# Reviewing a nanobody against a DsrE family protein

A histidine on a loop stands out in the site this nanobody faces on a DsrE family protein from Nitrospirota. The site also includes a helical surface and several acidic loop residues.

Target sequence: MTSPLLAEDRAGQQNQSDRQHRVVMHLNSGDEKVQRGVLNNIRHLYQALGHDRLQLELVVHGAGLGLVTKTRTTLGAELTQLKAEYGVQYTACSNTMKAMQVSREDLLDEVGDTVPAMVRLMERQEQGWAYIKP

Starting nanobody (VHH): EVQLVESGGGVVQPGGSLRLSCAASGFTLSDYAMYWYRQAAGIERELIAAISDRGSANYVDSVKGRFTISRDNSENTMYLQMNSLRAEDTGLYYCATSLNTGLNGIESYWGQGTLVTVSS

Modelled complex:
Amino acid sequence: MTSPLLAEDRAGQQNQSDRQHRVVMHLNSGDEKVQRGVLNNIRHLYQALGHDRLQLELVVHGAGLGLVTKTRTTLGAELTQLKAEYGVQYTACSNTMKAMQVSREDLLDEVGDTVPAMVRLMERQEQGWAYIKP
Amino acid sequence: EVQLVESGGGVVQPGGSLRLSCAASGFTLSDYAMYWYRQAAGIERELIAAISDRGSANYVDSVKGRFTISRDNSENTMYLQMNSLRAEDTGLYYCATSLNTGLNGIESYWGQGTLVTVSS
Repeated sequence: MTSPLLAEDRAGQQNQSDRQHRVVMHLNSGDEKVQRGVLNNIRHLYQALGHDRLQLELVVHGAGLGLVTKTRTTLGAELTQLKAEYGVQYTACSNTMKAMQVSREDLLDEVGDTVPAMVRLMERQEQGWAYIKP
Repeated sequence: EVQLVESGGGVVQPGGSLRLSCAASGFTLSDYAMYWYRQAAGIERELIAAISDRGSANYVDSVKGRFTISRDNSENTMYLQMNSLRAEDTGLYYCATSLNTGLNGIESYWGQGTLVTVSS
């Protein structure tokens, strides 16, 4: 429990938690303008919905892996800030990592999970998360 | 009371170095991510460096390799070492942190800024 705003379930249910938005966002572009646009979109979603009413996971694969790679990223400070402020989850595609010979040590510390991106995107949608690819 | 006080700004020639300090009070600096921002005249304040609560440092591309963010937890102070300064680095430099209060969302805390002028 990271926020005091989470509703307490005294009678088994709290309507406030039922309106939690859950978004899985998909990024496969190496273009810095696209990557920066995605981060701006994430920030704007949190600003519009409220930081405690949105759970967001950014899944990167393919050419997008560079966004979370220590030596390639141009947006690492922004990723640190988004995670610290909003708790954004960053997930890197393990298949892309293998194909590009990228180890976990090469990824930003902020990356929380490494799994096949298509599996994660499928699983989140099966769990009822909204899917967005900017 | 949360306070952040920057110091160390000044006038320097291109290629020179400066070390900025950010003294924190009212909270334990190492418990939170901390940031450096810069604001040139007529431009929105921009994030340039971040250090996470775990000590991991990250930078925007324009300063990567030239600037180093660090902290001294025993002095409750964050630093920005700026090397190879350029005219475009001229601006007002702020340290900042953001707290997630839960009820009111993200609350930002800023210093008053320290001026860096890079002139030939």

All structures and binding outcomes here are computed, and none comes from an experiment. Numbering runs sequentially along each chain, without an antibody scheme. Each variant is made from the baseline, the best design so far, and compared with it.

## R54K, N100R, T101R

Of these binder residues, only N100 in CDR3 has a steady partner, packing against and hydrogen-bonding to target H51. The variant is predicted to bind better and becomes the baseline. R100 still lies against H51 but bonds to the backbone of target E85. Arginine's reach may let it bridge loop and helix, though the other swaps could contribute.

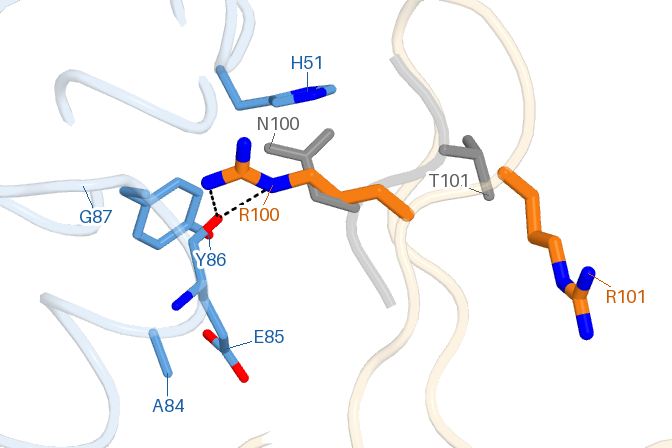
N100R and T101R near target H51 and E85, with old side chains gray, new ones orange and target residues blue. Throughout, dashed lines are the polar contacts of just the one model drawn; the text counts only contacts that most of the models share.

## Y35N, R100S, N104D

Binder Y35 in CDR1 rests on target Q81, while R100 and the N104 backbone meet target H51. The predicted loss is large, and the complex has no reliable arrangement. Shortening two large side chains probably strips away packing.

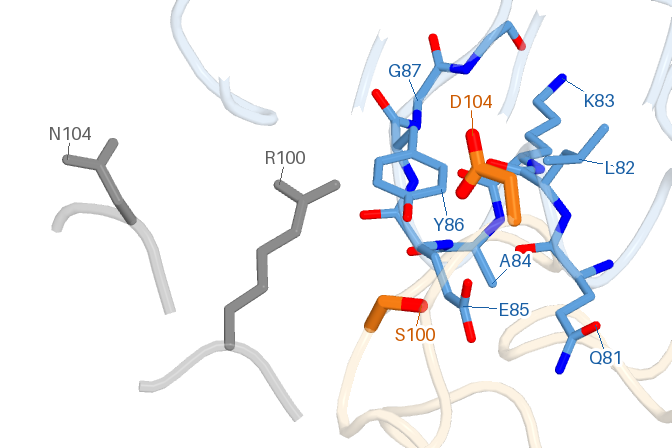
N104D and R100S overlaid on the baseline pose, near target Q81, E85 and Y86.

## N58G, Y59R, G105L

In CDR2, N58 covers target G76 and A77 and hydrogen-bonds to T80 and E110; binder Y59 and G105 only graze the target. This variant comes out far behind in the prediction. All three new residues make only faint contact, and new framework bonds to target T71 and T74 do not compensate. Losing the asparagine's amide is a likely cause.

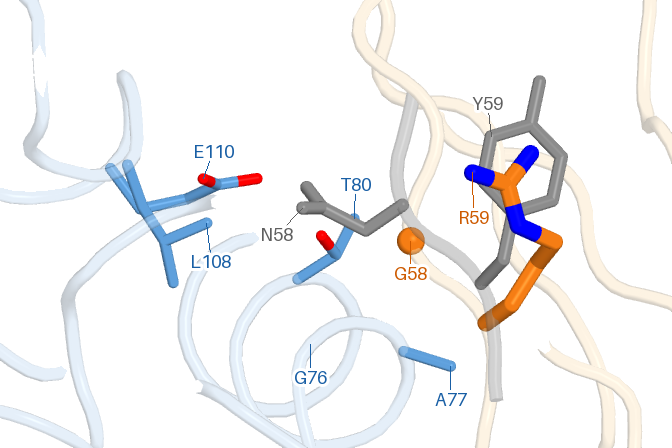
N58G and Y59R near target G76, A77, T80 and E110.

## S56G, N58Y, G105N

Binder S56 bonds to target D109, N58 bonds to target T80 and E110, and G105 brushes target H51. The modelled interaction gets much weaker. No dependable pose emerges, plausibly because glycine removes a hydroxyl and tyrosine crowds a space suited to asparagine.

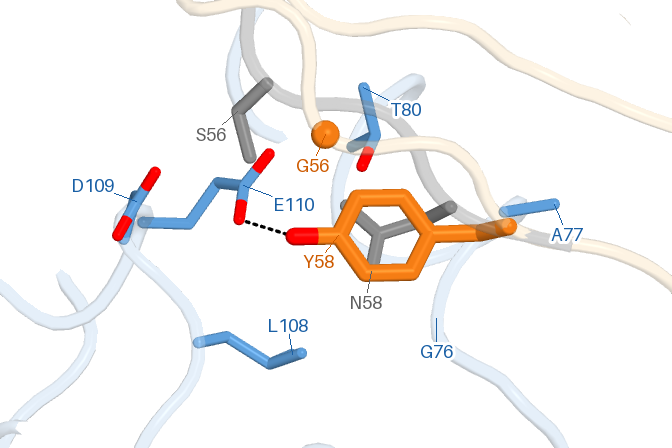
N58Y and S56G near target T80, D109 and E110.

## S52T, Y59L, R100Y

Binder S52 and Y59 skim the target helix, whereas R100 spans target H51 and E85. The variant underperforms badly in silico and cannot be placed with confidence. A rigid ring may be unable to reproduce arginine's reach to the helix backbone.

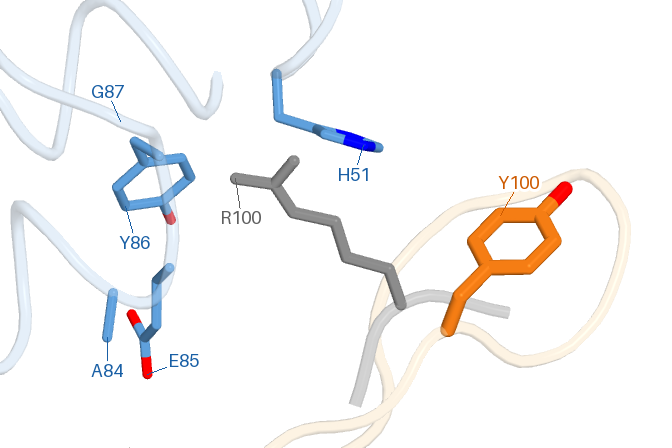
R100Y overlaid on the baseline pose, near target H51 and E85.

## R100S, L103Y, G105L

These CDR3 swaps replace the bridging R100 and two residues that lightly touch target H51. The result is a predicted loss. S100 and L105 have no steady partner and Y103 only grazes target D52, although binder N104 gains packing on target G50. Serine is probably too short to bridge.

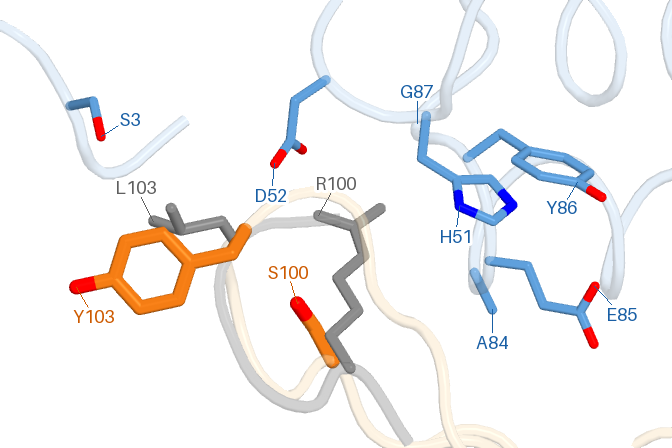
R100S and L103Y near target H51, D52 and E85.

## S56Y, N58I, S98K

Each original side chain hydrogen-bonds to a target acid: S56 to D109, N58 to E110 and S98 to E85. The variant is predicted to bind far worse, with no trustworthy pose. Lysine complements E85 in charge, but these bulkier replacements may not fit where small polar groups did.

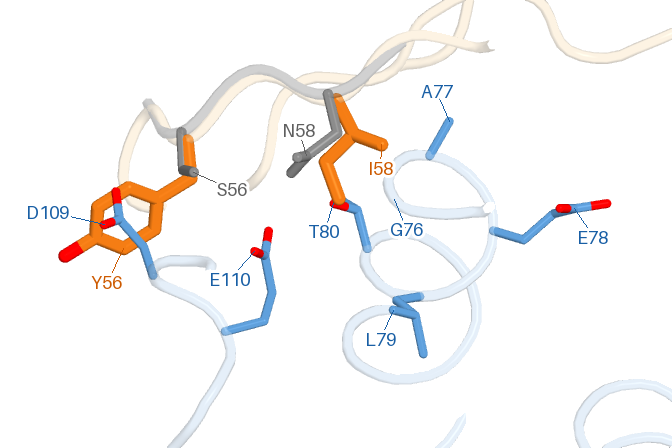
N58I and S56Y overlaid on the baseline pose, near target T80, D109 and E110.

## L29F, N104G, I106V

Binder L29 has no steady contact, the N104 backbone bonds to target H51, and I106 lies against target H51, E85 and Y86. The variant comes out ahead in the prediction, and all three swaps carry forward.

G104 bonds backbone to backbone with target H51, and V106 keeps the packing on E85 and Y86. The binder's R101 backbone gains a bond to H51, and its S56 now bonds to target E110. Flexible glycine and smaller valine may help CDR3 settle around the histidine, but no swap is isolated.

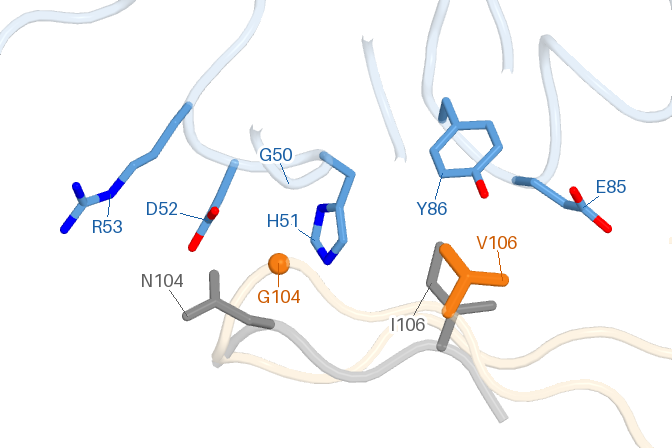
I106V and N104G near target H51, E85 and Y86.

## S56R, R100W, V106K

Binder S56 meets target D109 and E110. R100 now contacts target H51, A84, E85 and Y86, sharing the last two with V106. A large predicted loss follows, leaving the pose uncertain. Every replacement is bigger, so crowding may outweigh any attraction to the target's acids.

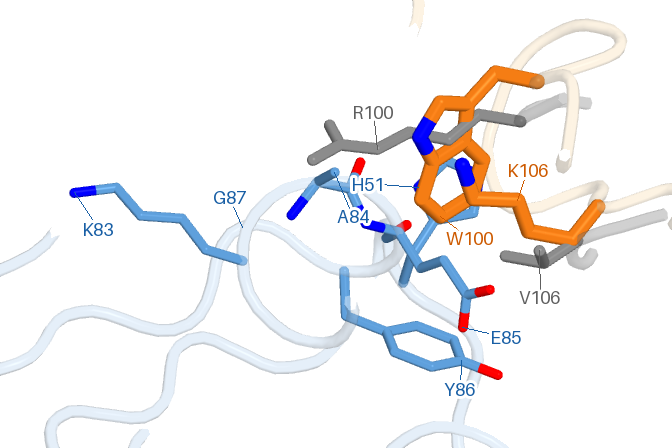
R100W and V106K overlaid on the baseline pose, near target H51, E85 and Y86.

## R100N, G104N, V106I

Three CDR3 residues that together hold target H51, E85 and Y86 revert to their starting identities. The modelled interaction becomes far weaker, with no convincing pose. This suggests these positions contributed to the earlier gains, though contacts do not explain why the starting design accommodates the same trio.

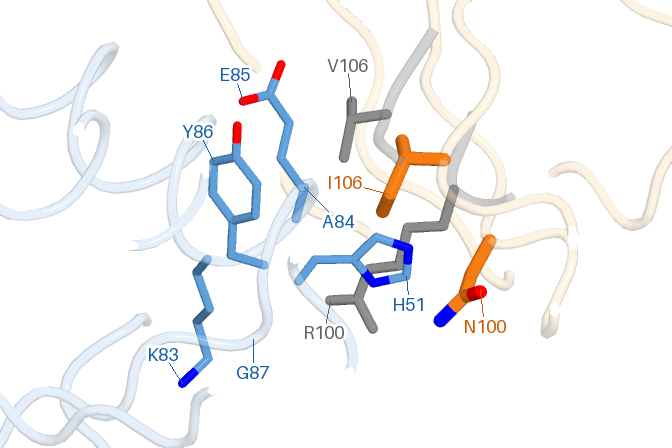
R100N and V106I near target H51, E85 and Y86.

## Y35R, S52D, S56D

Binder Y35 leans on target Q81, and both serines sit near target E110. The variant falls far behind in the prediction and lacks a reliable pose. The aspartates may be repelled by target D109 and E110, while arginine removes the ring that lay against Q81.

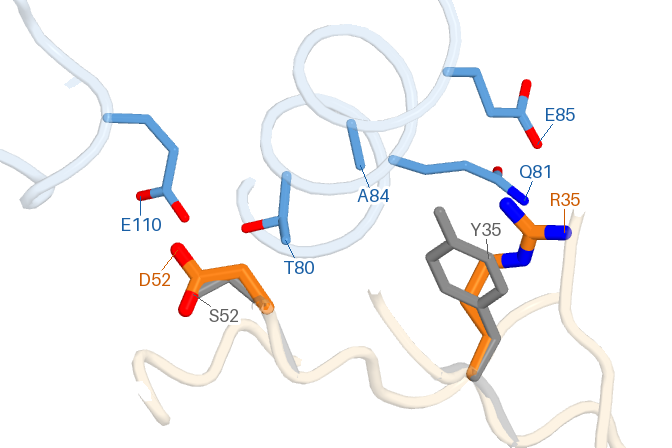
Y35R and S52D overlaid on the baseline pose, near target Q81 and E110.

## I51Q, S52W, S56K

Binder I51 and S52 graze target T80, and S56 bonds to target E110. Predicted binding is much worse, and the placement is unresolved. Positive charge does not rescue this set; added bulk or the loss of a normally inward-facing isoleucine may distort CDR2.

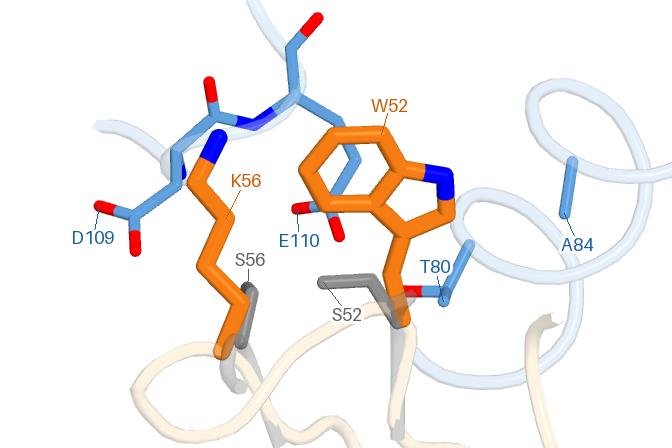
S52W and S56K overlaid on the baseline pose, near target T80, D109 and E110.

## Y32H, G105R, S108I

Binder Y32 and S108 have no steady partners, and G105 brushes target H51. The variant outperforms the baseline in silico and replaces it. R105 and I108 only lightly touch target H51 and Q81 respectively, but binder V106 gains packing on H51. A shift in loop shape or extra positive charge near an acidic site might help; the contacts do not settle which.

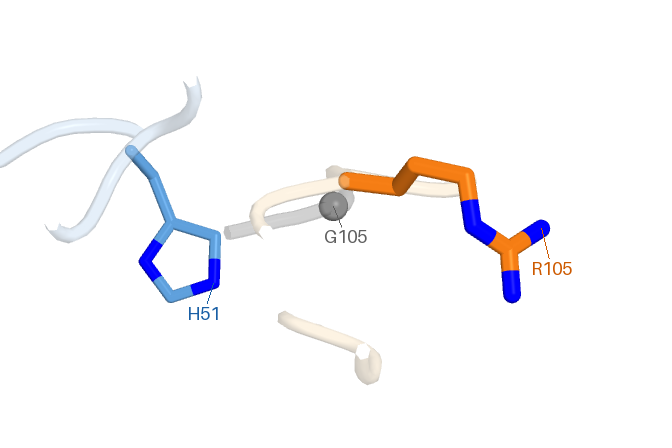
G105R beside target H51.

## D53N, R101E, R105G

Binder D53 has no steady contact, while R101 bonds to target H51 through its backbone and R105 skims it. The variant is predicted to bind worse. Contacts are unchanged, so the cause may be longer-range: the binder becomes more negative opposite an acidic surface.

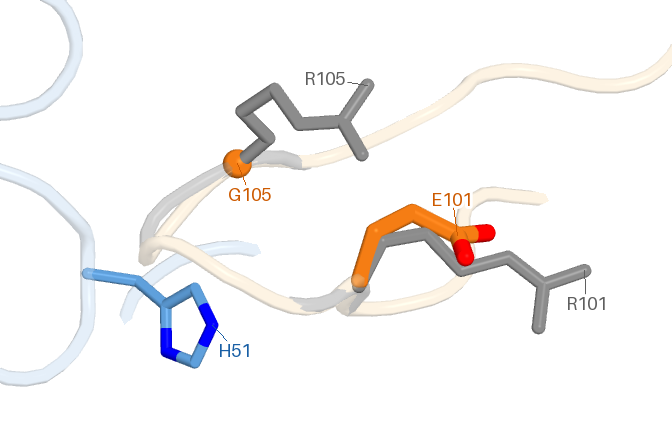
R101E and R105G beside target H51.

## F29I, R100K, G104N

Binder F29 has no steady partner, whereas R100 and G104 bond to the target backbone at E85 and H51. The predicted loss is large. K100 still packs against H51 but misses the E85 bond. N104 keeps a backbone bond to H51, while binder R101 loses its own. Charge alone seems insufficient at position 100, although replacing glycine may also strain the loop.

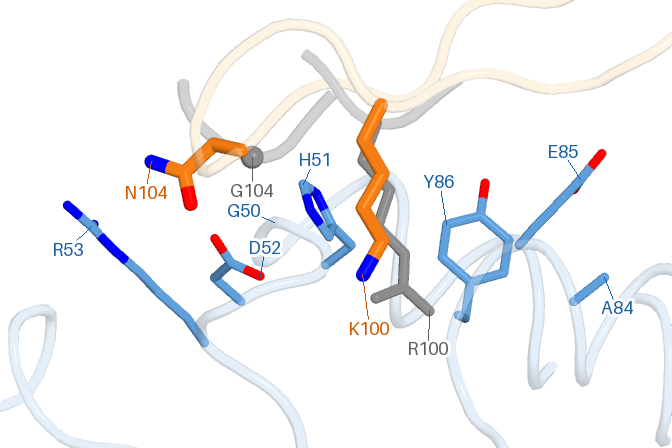
R100K and G104N near target H51 and E85.

## Y59H, R105T, V106I

Binder Y59 and R105 graze target A77 and H51, and V106 nestles against target H51, E85 and Y86. The modelled interaction gets weaker. I106 keeps those partners and the T105 backbone even adds a bond to H51, so the contacts leave this loss unexplained.

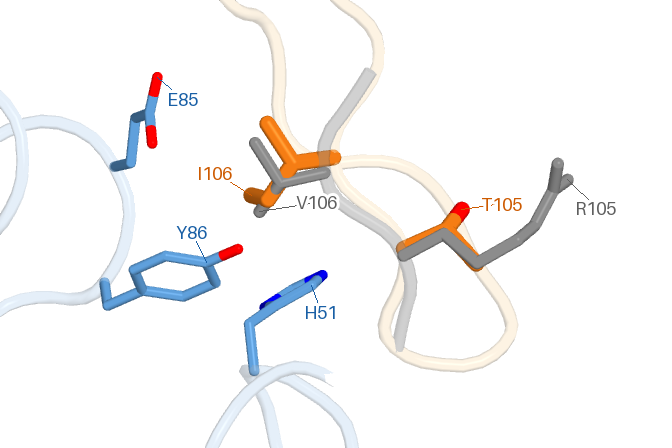
V106I and R105T near target H51, E85 and Y86.

## Y35K, G104A, V106A

Binder Y35 covers target Q81, while G104 and V106 both engage target H51. The variant underperforms by a wide margin in silico, without a credible pose. Losing the ring and trimming valine probably reduce packing, and alanine at 104 may restrict the loop's shape.

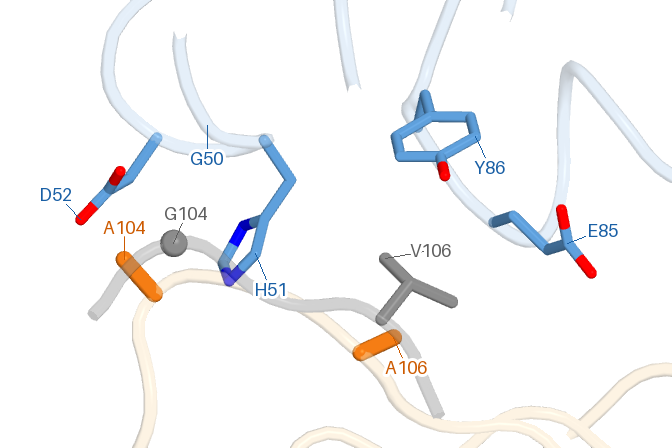
V106A and G104A overlaid on the baseline pose, near target H51, E85 and Y86.

## H32S, L99Q, R105L

Binder H32 and L99 lack steady contacts, and R105 only skims target H51. Predicted binding is about the same, so the baseline stays. L105 makes a similarly faint contact, suggesting that arginine is not essential there.

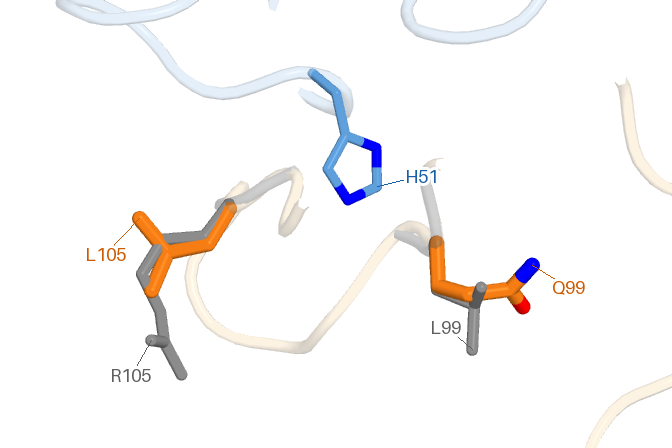
R105L and L99Q near target H51.

## The final design and what the predictions favor

The best design is the Y32H, G105R, S108I variant, which also inherits L29F, R54K, N100R, T101R, N104G and I106V. It is predicted to bind far better than the start, with a confidently modelled interface.

Final sequence: EVQLVESGGGVVQPGGSLRLSCAASGFTFSDHAMYWYRQAAGIERELIAAISDKGSANYVDSVKGRFTISRDNSENTMYLQMNSLRAEDTGLYYCATSLRRGLGRVEIYWGQGTLVTVSS

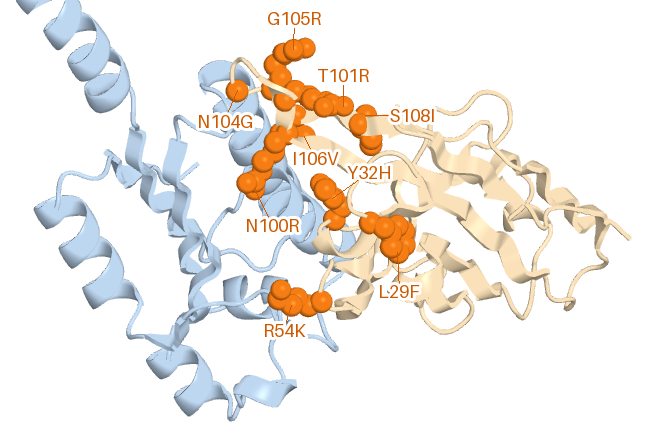
The final complex, with the target pale blue, the binder pale orange and side chains that differ from the start as orange spheres.

Around target H51, E85 and Y86, the predictions favor a CDR3 with arginine at 100, glycine at 104 and compact, hydrophobic valine at 106. The backbones of binder residues 101 and 104 bond to the histidine, while position 105 appears more tolerant.

Along the target helix, they favor keeping binder Y35 and Y37 against Q81, and nonpolar binder L47 and A50 against A77. Small polar binder residues supply hydrogen bonds: S56 to target E110, N58 to target T80 and S98 to target E85. Framework D61 and K64 meet the target loop at T74 and T73.

The predictions disfavor bulky or acidic replacements for the CDR2 serines, a more negative CDR3, and loss of binder Y35, N58 or R100. Because every variant combines swaps, these preferences for single positions remain inferences.